An arginine projects from a loop at this binding site, which also offers a tryptophan and a helix lined with leucines and isoleucines. The target is a PPOX class F420-dependent oxidoreductase from Dictyobacter, and its partner is a 90-residue minibinder.

Target sequence: MSIEKEQASTPVSFDYLNGEQFILLKTFRKSGQAVPTPVWFAQDQGKLYITTMKGAAKVKRIHNNGSVLLAPCNRGGAVHGPEISGLGRELPLSEQPHAKEVLARKYGLLYKIIMTIGKLRKTQQTILEIQPGQ

Starting binder sequence: NDELIRRLRRALRRARRLLARVEDDDDDAATRARIADAMDDILRALAAIVRALEDGGLTPSQRRTLRRLFFEFIDIFARFYDRYDDNSPF

Predicted starting complex, target first:
């Protein structure tokens, strides 16, 4: 006779990120090597939105492998909370206006400056969406 | 306002020193974090300049200096991005 051990389920929500300014986002190379980057994020309806430059390597990595890890961090990347899994994708253009509103609501003037820099440099931002992992 | 300009000049010097020290293909986590931190500092410097230019109370000389610094910060931001776009927090 054996006693089955129940594993504690992993958190399935991003609620613990409320009040945080940065997450350390880990995306993965084809080799499996993790690439950690502190990023801005904004939460809405159980999802995270991340703004980034359209040509950034993290966008390419998510296209290849949408599985990510994330944890709350300070602006220098020092983690101060649990790491959890997520599933990321680049949003199609039709879905980006809502995500931009959510990001602008959180970051205010700073977000407007990022968008202005893009216009002056003729570069484009895009949006990554992260849903909680299983 | 002169205090702000001094702070902005120090911030610009810090950013230039970091850019000069990091190698083009340096990919370790500590370097990525320093680059992300520097880009966030540059963005906040740009925000401070915008606020100062909007709030008024500047001499013509201070206004010219802040406009010059704004474009210097835009330039250093672009140099970080061109070299280290994967490390950007945005």
């Amino acid at each position: 006779m054996s006693i089955e051990k129940e594993q504690a389920s992993t958190p399935v929500s991003f609620d613990y990120l409320n009040g945080e300014q940065f997450i350390l986002l880990k995306t993965f190379r084809k080799s499996g090597q993790a690439v950690p980057t502190p990023v801005w994020f904004a939460q809405d309806q159980g999802k995270l939105y991340i703004t980034t430059m359209k040509g950034a390597a993290k966008v390419k990595r998510i296209h290849n492998n949408g599985s990510v890890l994330l944890a709350p961090c300070n602006r220098g990347g020092a983690v101060h909370g649990p790491e959890i899994s997520g599933l990321g994708r680049e949003l199609p253009l039709s879905e980006q206006p809502h995500a931009k509103e959510v990001l602008a609501r959180k970051y205010g003037l700073l977000y407007k400056i990022i968008m202005t820099i893009g216009k002056l440099r003729k570069t484009q931002q895009t949006i990554l969406e992260i849903q909680p992992g299983q | 306002n002169d205090e702000l300009i001094r702070r902005l000049r120090r911030a610009l010097r810090r950013a230039r020193r970091l850019l000069a020290r990091v190698e083009d293909d340096d990919d370790d986590a500590a370097t990525r974090a320093r680059i992300a931190d520097a880009m966030d500092d540059i963005l906040r410097a740009l925000a401070a300049i915008v606020r100062a230019l909007e709030d008024g109370g500047l001499t013509p000389s201070q206004r010219r200096t802040l406009r010059r610094l704004f474009f210097e910060f835009i330039d250093i931001f672009a140099r970080f991005y061109d070299r280290y776009d994967d490390n950007s927090p945005f």

Nothing here is measured: every structure and every effect on binding is a computed prediction. Each trial makes substitutions in the baseline, meaning the best binder design so far.

## Trial 1: A47V and D86M

Binder Ala47 rests on target Leu109, while binder Asp86 touches the target's Ala57, hydrogen-bonds to its Lys58 backbone and pairs with its Arg61. What do A47V and D86M do?

Predicted binding is reduced. The binder shifts, Val47 adds target Leu110, and Met86 trades the aspartate's contacts for target Met53. The lost polar bonds may outweigh the added packing.

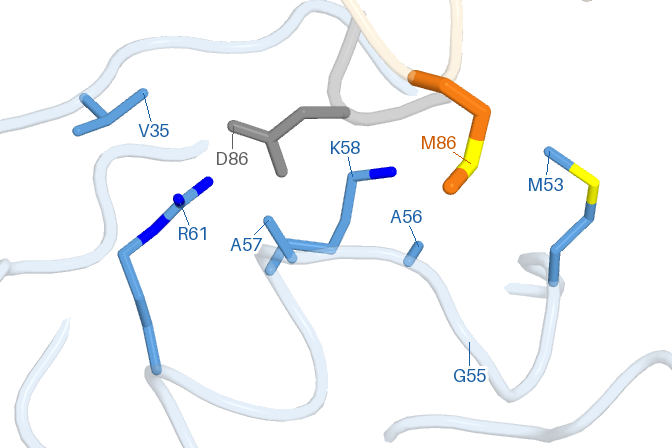
D86M, with the old side chain gray, the new one orange, and target residues including Met53, Lys58 and Arg61 blue. The close-ups each come from a single predicted structure, whose polar contacts are dashed; the description keeps to bonds found in a majority of the models.

## Trial 2: S88D and F90P

In the binder's tail, Ser88 grazes target residues 37–39 and Lys58, and Phe90 lies against target Trp40 and Ile114. How do S88D and F90P fare?

They are predicted to be very harmful, leaving no reliable binding arrangement. Losing the aromatic ring, adding a charge, or both could be responsible.

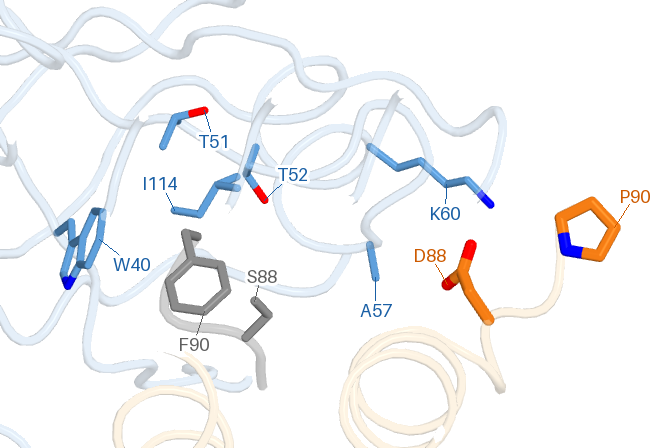
F90P and S88D, overlaid on the baseline's pose, with target Trp40, Thr52 and Ile114.

## Trial 3: A33K and L43N

What follows from A33K and L43N, given that binder Ala33 brushes target Gly76 and binder Leu43 nestles among target Trp40, Leu110, Ile113 and Ile114?

The pair is predicted to destabilize the complex severely, and the binder cannot be placed with confidence. A polar amide probably suits that greasy pocket poorly, though the lysine may contribute.

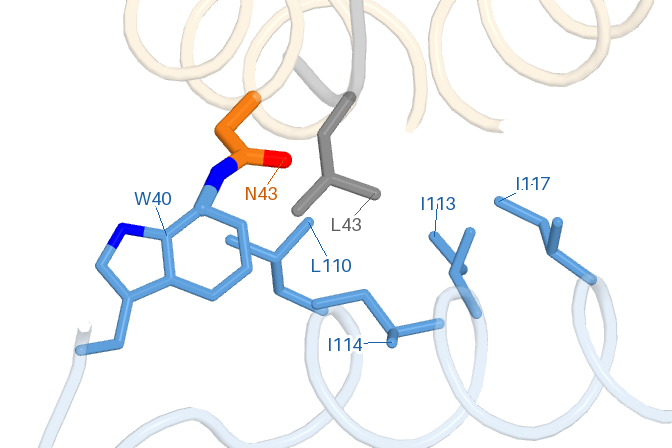
L43N among target Trp40, Leu110, Ile113 and Ile114.

## Trial 4: I74L and D86N

Binder Ile74 contacts target Ile117, and binder Asp86 forms a salt bridge with target Arg61. Do the conservative substitutions I74L and D86N matter?

They are predicted to be deleterious. Leu74 keeps its partner, but Asn86 only skims target Ala57 and Lys58, making the missing charge the likelier cause.

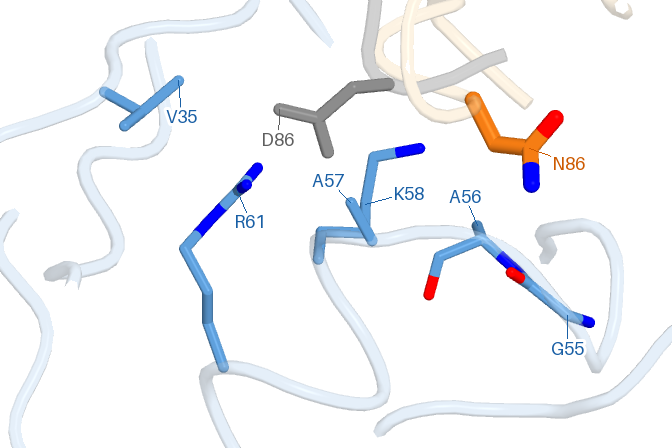
D86N beside target Ala57, Lys58 and Arg61.

## Trial 5: D27L and F90H

Binder Asp27 reaches from a loop to pair with target Arg29, and binder Phe90 covers target Trp40 and Ile114. What happens with D27L and F90H?

Predicted binding is sharply reduced, and no dependable pose emerges. Histidine may be too polar to replace phenylalanine here, but its effect is not isolated.

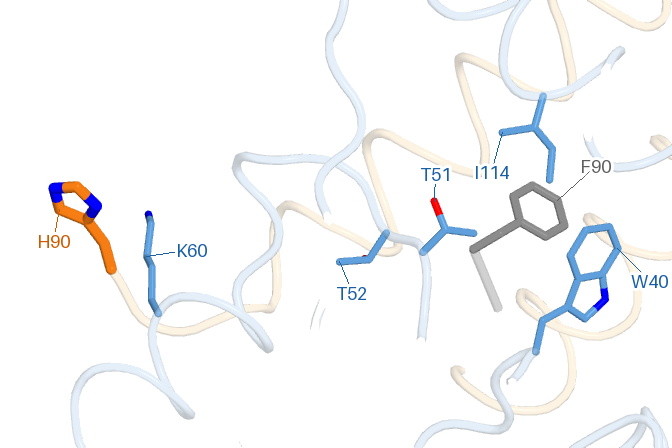
F90H, overlaid on the baseline's pose, near target Trp40 and Ile114.

## Trial 6: D40M

Asp40, on the binder's second helix, makes a salt bridge with target Arg75. What comes of D40M?

It is predicted to be helpful and enters the baseline. Met40 lies against target Phe22, Trp40 and Arg75. Binder Asp37 gains a backbone hydrogen bond with that arginine, and binder Asp85 meets target Ala56. Flexible, nonpolar methionine plausibly covers the aromatic rings while neighboring aspartates still balance the arginine's charge.

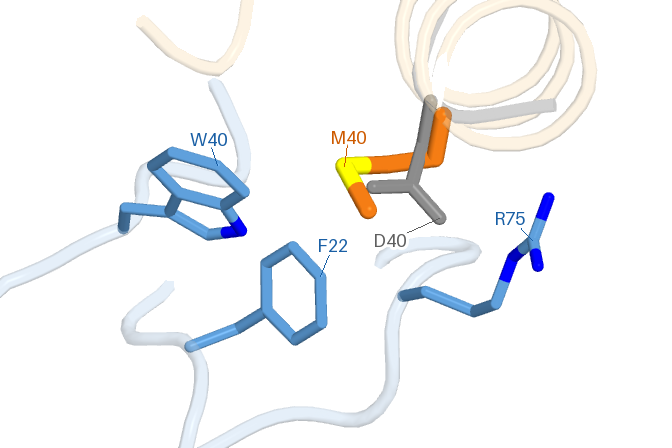
D40M with target Phe22, Trp40 and Arg75.

## Trial 7: D27N and A33M

Binder Asp27 pairs with target Arg29, while binder Ala33 scarcely reaches target Pro38 and Gly76. Where do D27N and A33M lead?

Predicted binding is improved, and both are carried forward. Asn27 has no lasting contact, but Met33 spreads across target Leu24, Pro36, Pro38 and Gly76. Covering this patch seems to repay the lost salt bridge, although neither substitution is tried alone.

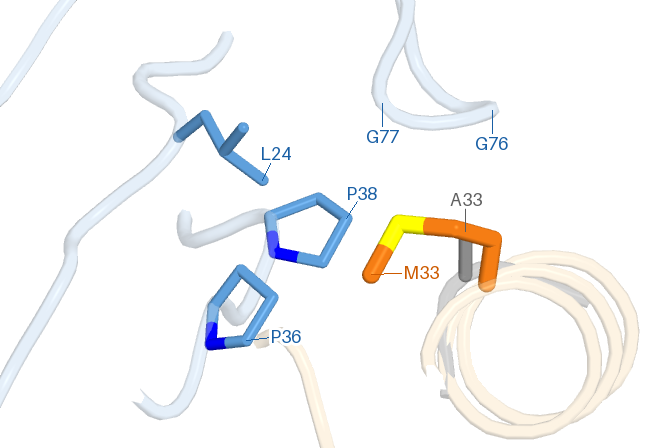
A33M with target Leu24, Pro36, Pro38 and Gly76.

## Trial 8: D86Y

Binder Asp86 now hydrogen-bonds to the target backbone at Ala57 and Lys58 and forms salt bridges with target Lys58 and Arg61. How does D86Y compare?

It is predicted to be highly deleterious. Tyr86 leans on target Met53 and Ala56 and retains one backbone hydrogen bond, but both salt bridges disappear. As methionine and asparagine also suggest, this spot appears to want a small, negative side chain.

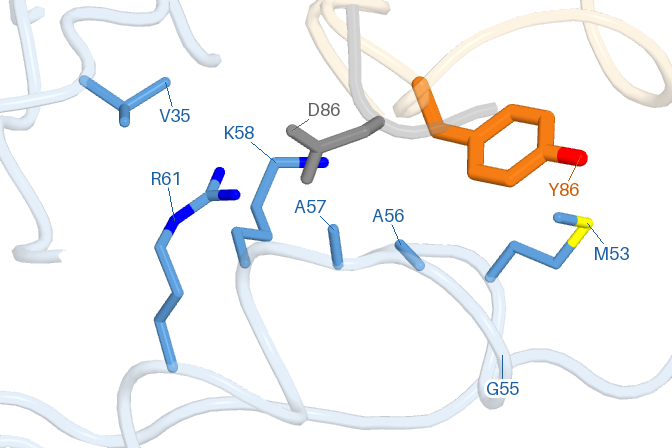
D86Y near target Met53, Ala56, Lys58 and Arg61.

## Trial 9: M33L and P89V

Binder Met33 spans target Leu24, Pro36, Pro38 and Gly76, and binder Pro89 shares a backbone hydrogen bond with target Trp40. What about M33L and P89V?

Together they are predicted to destabilize the complex greatly. Val89 keeps the bond and adds packing, but Leu33 loses target Leu24 and Pro36, and binder Arg32 and Asp86 each drop a hydrogen bond. Leucine's shorter reach may be part of the cost.

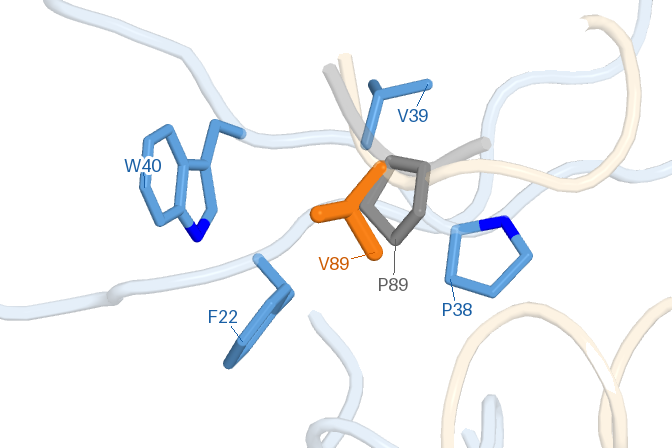
P89V beside target Phe22, Pro38, Val39 and Trp40.

## Trial 10: D41E and D85G

What do D41E and D85G bring, when binder Asp41 pairs with target Arg75 and binder Asp85 sits against target Met53 and Ala56?

The combination is predicted to be harmful. Glu41 finds no steady partner despite keeping the charge, and Gly85 makes only glancing contact. Glutamate may be too long here, and glycine may loosen the binder's third helix.

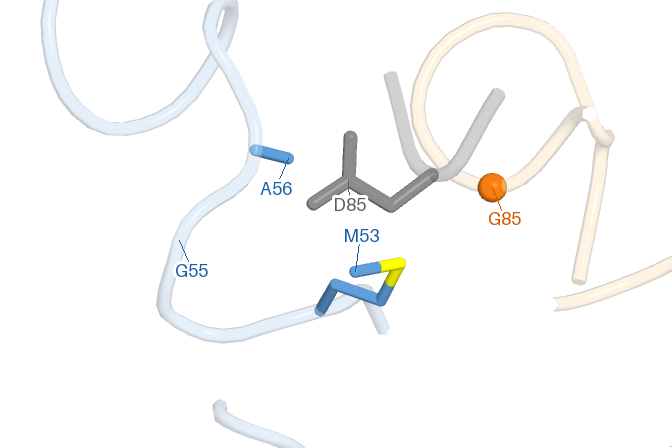
D85G with target Met53, Gly55 and Ala56.

## Trial 11: I74V

Binder Ile74 rests against target Ile117. Does trimming one carbon with I74V make a difference?

Predicted binding is essentially unchanged, and the baseline keeps isoleucine. Val74 has no persistent target contact, and binder Asp82 loses a salt bridge with target Arg121, suggesting that this edge contributes little.

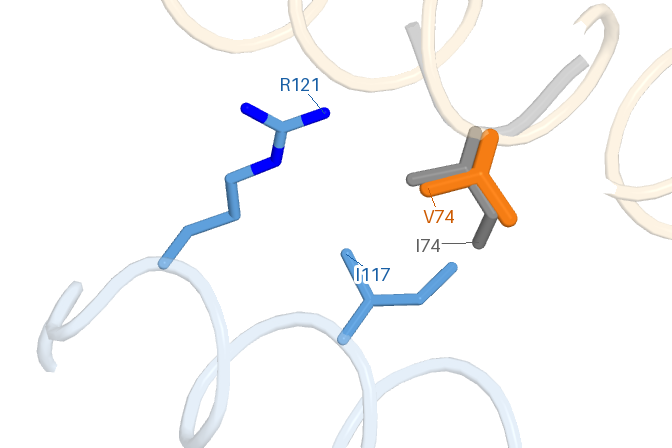
I74V near target Ile117 and Arg121.

## Trial 12: M40K and D41Q

Binder Met40 covers target Phe22 and Trp40, and binder Asp41 engages target Arg75. How does the complex respond to M40K and D41Q?

Predicted binding is greatly reduced, with no trustworthy placement of the binder. Adding a positive charge while removing a negative one probably clashes with the arginine, and nonpolar packing may suffer too.

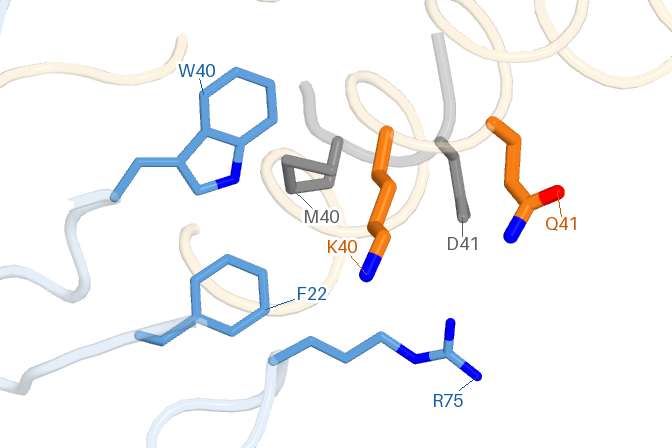
M40K and D41Q with target Phe22, Trp40 and Arg75.

## Trial 13: A47I and I74T

Binder Ala47 and Ile74 touch target Leu109 and Ile117, respectively. What is the effect of A47I and I74T?

They are predicted to be very harmful. Ile47 adds target Leu110 and Ile113, and Thr74 adds target Leu120, yet binder Arg32 loses its hydrogen bonds to target Pro36 and Thr37. Bulk at position 47 may displace the helix, which would also fit the earlier valine, though neither is tested alone.

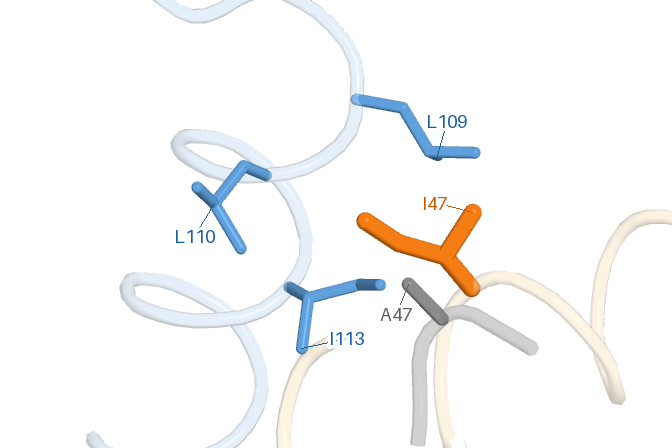
A47I against target Leu109, Leu110 and Ile113.

## Trial 14: R44D and F77R

Binder Arg44 sits close to the likewise positive target Arg75, and binder Phe77 lies on target Ile117. How do R44D and F77R turn out?

They are predicted to stabilize the complex, and both join the baseline. Asp44 forms a salt bridge with target Arg75, while Arg77 maintains the contact with target Ile117. Turning repulsion into attraction is the likely benefit, despite contacts lost by binder Ala47, Ala78 and Tyr81, but credit cannot be divided between the two.

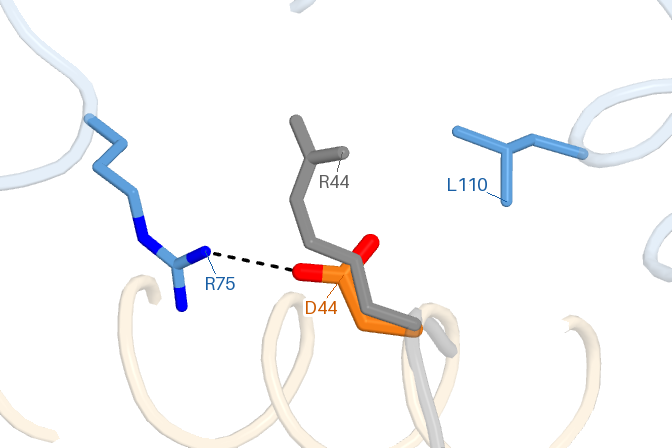
R44D with target Arg75 and Leu110.

## Trial 15: P89F

Binder Pro89 holds target Trp40 backbone to backbone. What does P89F change?

Predicted binding is reduced. Phe89 presses against target Phe22, Pro38, Val39 and Trp40, but the backbone bond is gone, as are binder Arg32's hydrogen bonds. As perhaps with valine, extra packing here seems to disturb polar contacts nearby.

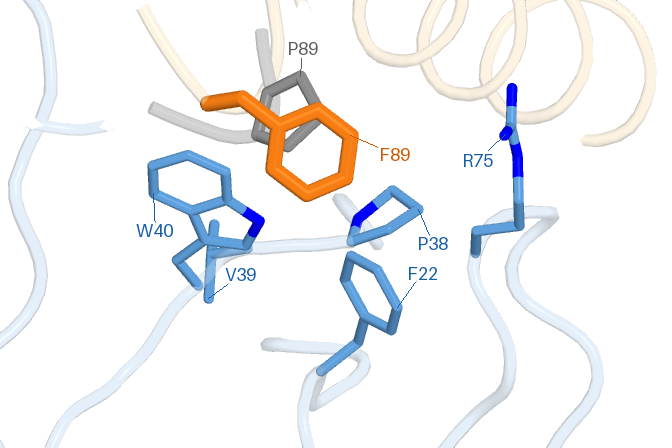
P89F among target Phe22, Pro38, Val39 and Trp40.

## Trial 16: S88N

Binder Ser88 only brushes target Thr37, Pro38, Val39 and Lys58. Does S88N have any effect?

It is predicted to be strongly deleterious. Asn88 adds faint contacts with target Thr52 and Met53, while binder Asp85 leaves target Ala56 and binder Asp86 loses its hydrogen bond to target Ala57. These small changes do not fully explain the outcome. Limited room might, and would fit the earlier aspartate too.

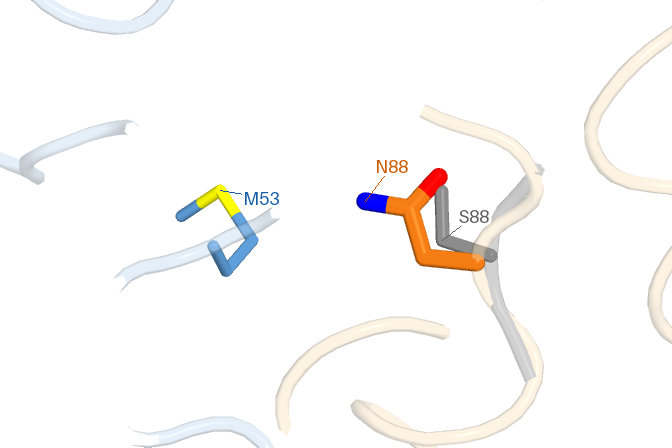
S88N near target Met53.

## The resulting design

The best design comes from trial 14 and carries D27N, A33M, D40M, R44D and F77R. Its predicted binding is greatly improved over the start, and its interface is modelled with confidence.

Final binder sequence: NDELIRRLRRALRRARRLLARVEDDDNDAATRMRIADAMMDILDALAAIVRALEDGGLTPSQRRTLRRLFFEFIDIRARFYDRYDDNSPF

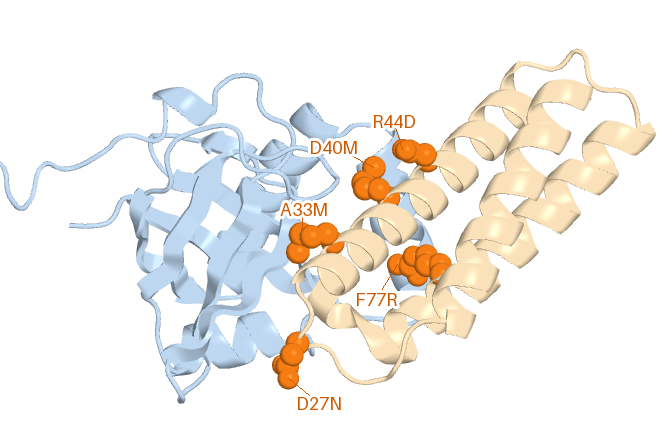
The whole final complex, with the target pale blue, the binder pale orange and side chains that differ from the start as orange spheres.

The predictions favor a binder whose second helix supplies both nonpolar packing and negative charge. Its Met33 covers the target patch around Pro36 and Pro38, its Met40 lies on target Phe22 and Trp40, and its Leu43 sits between that tryptophan and the target's hydrophobic helix. Binder aspartates at 37, 41 and 44 surround target Arg75.

Toward the binder's end, they favor Asp86 facing target Lys58 and Arg61, a small serine at 88, proline at 89 and a nonpolar aromatic ring at 90. They argue against positive charge near target Arg75, polar replacements at binder positions 43 and 90, and added bulk at 47, 88 or 89, though several of these lessons rest on paired substitutions. Above all, they disfavor extra packing that costs the hydrogen bonds of binder Arg32 or Asp86.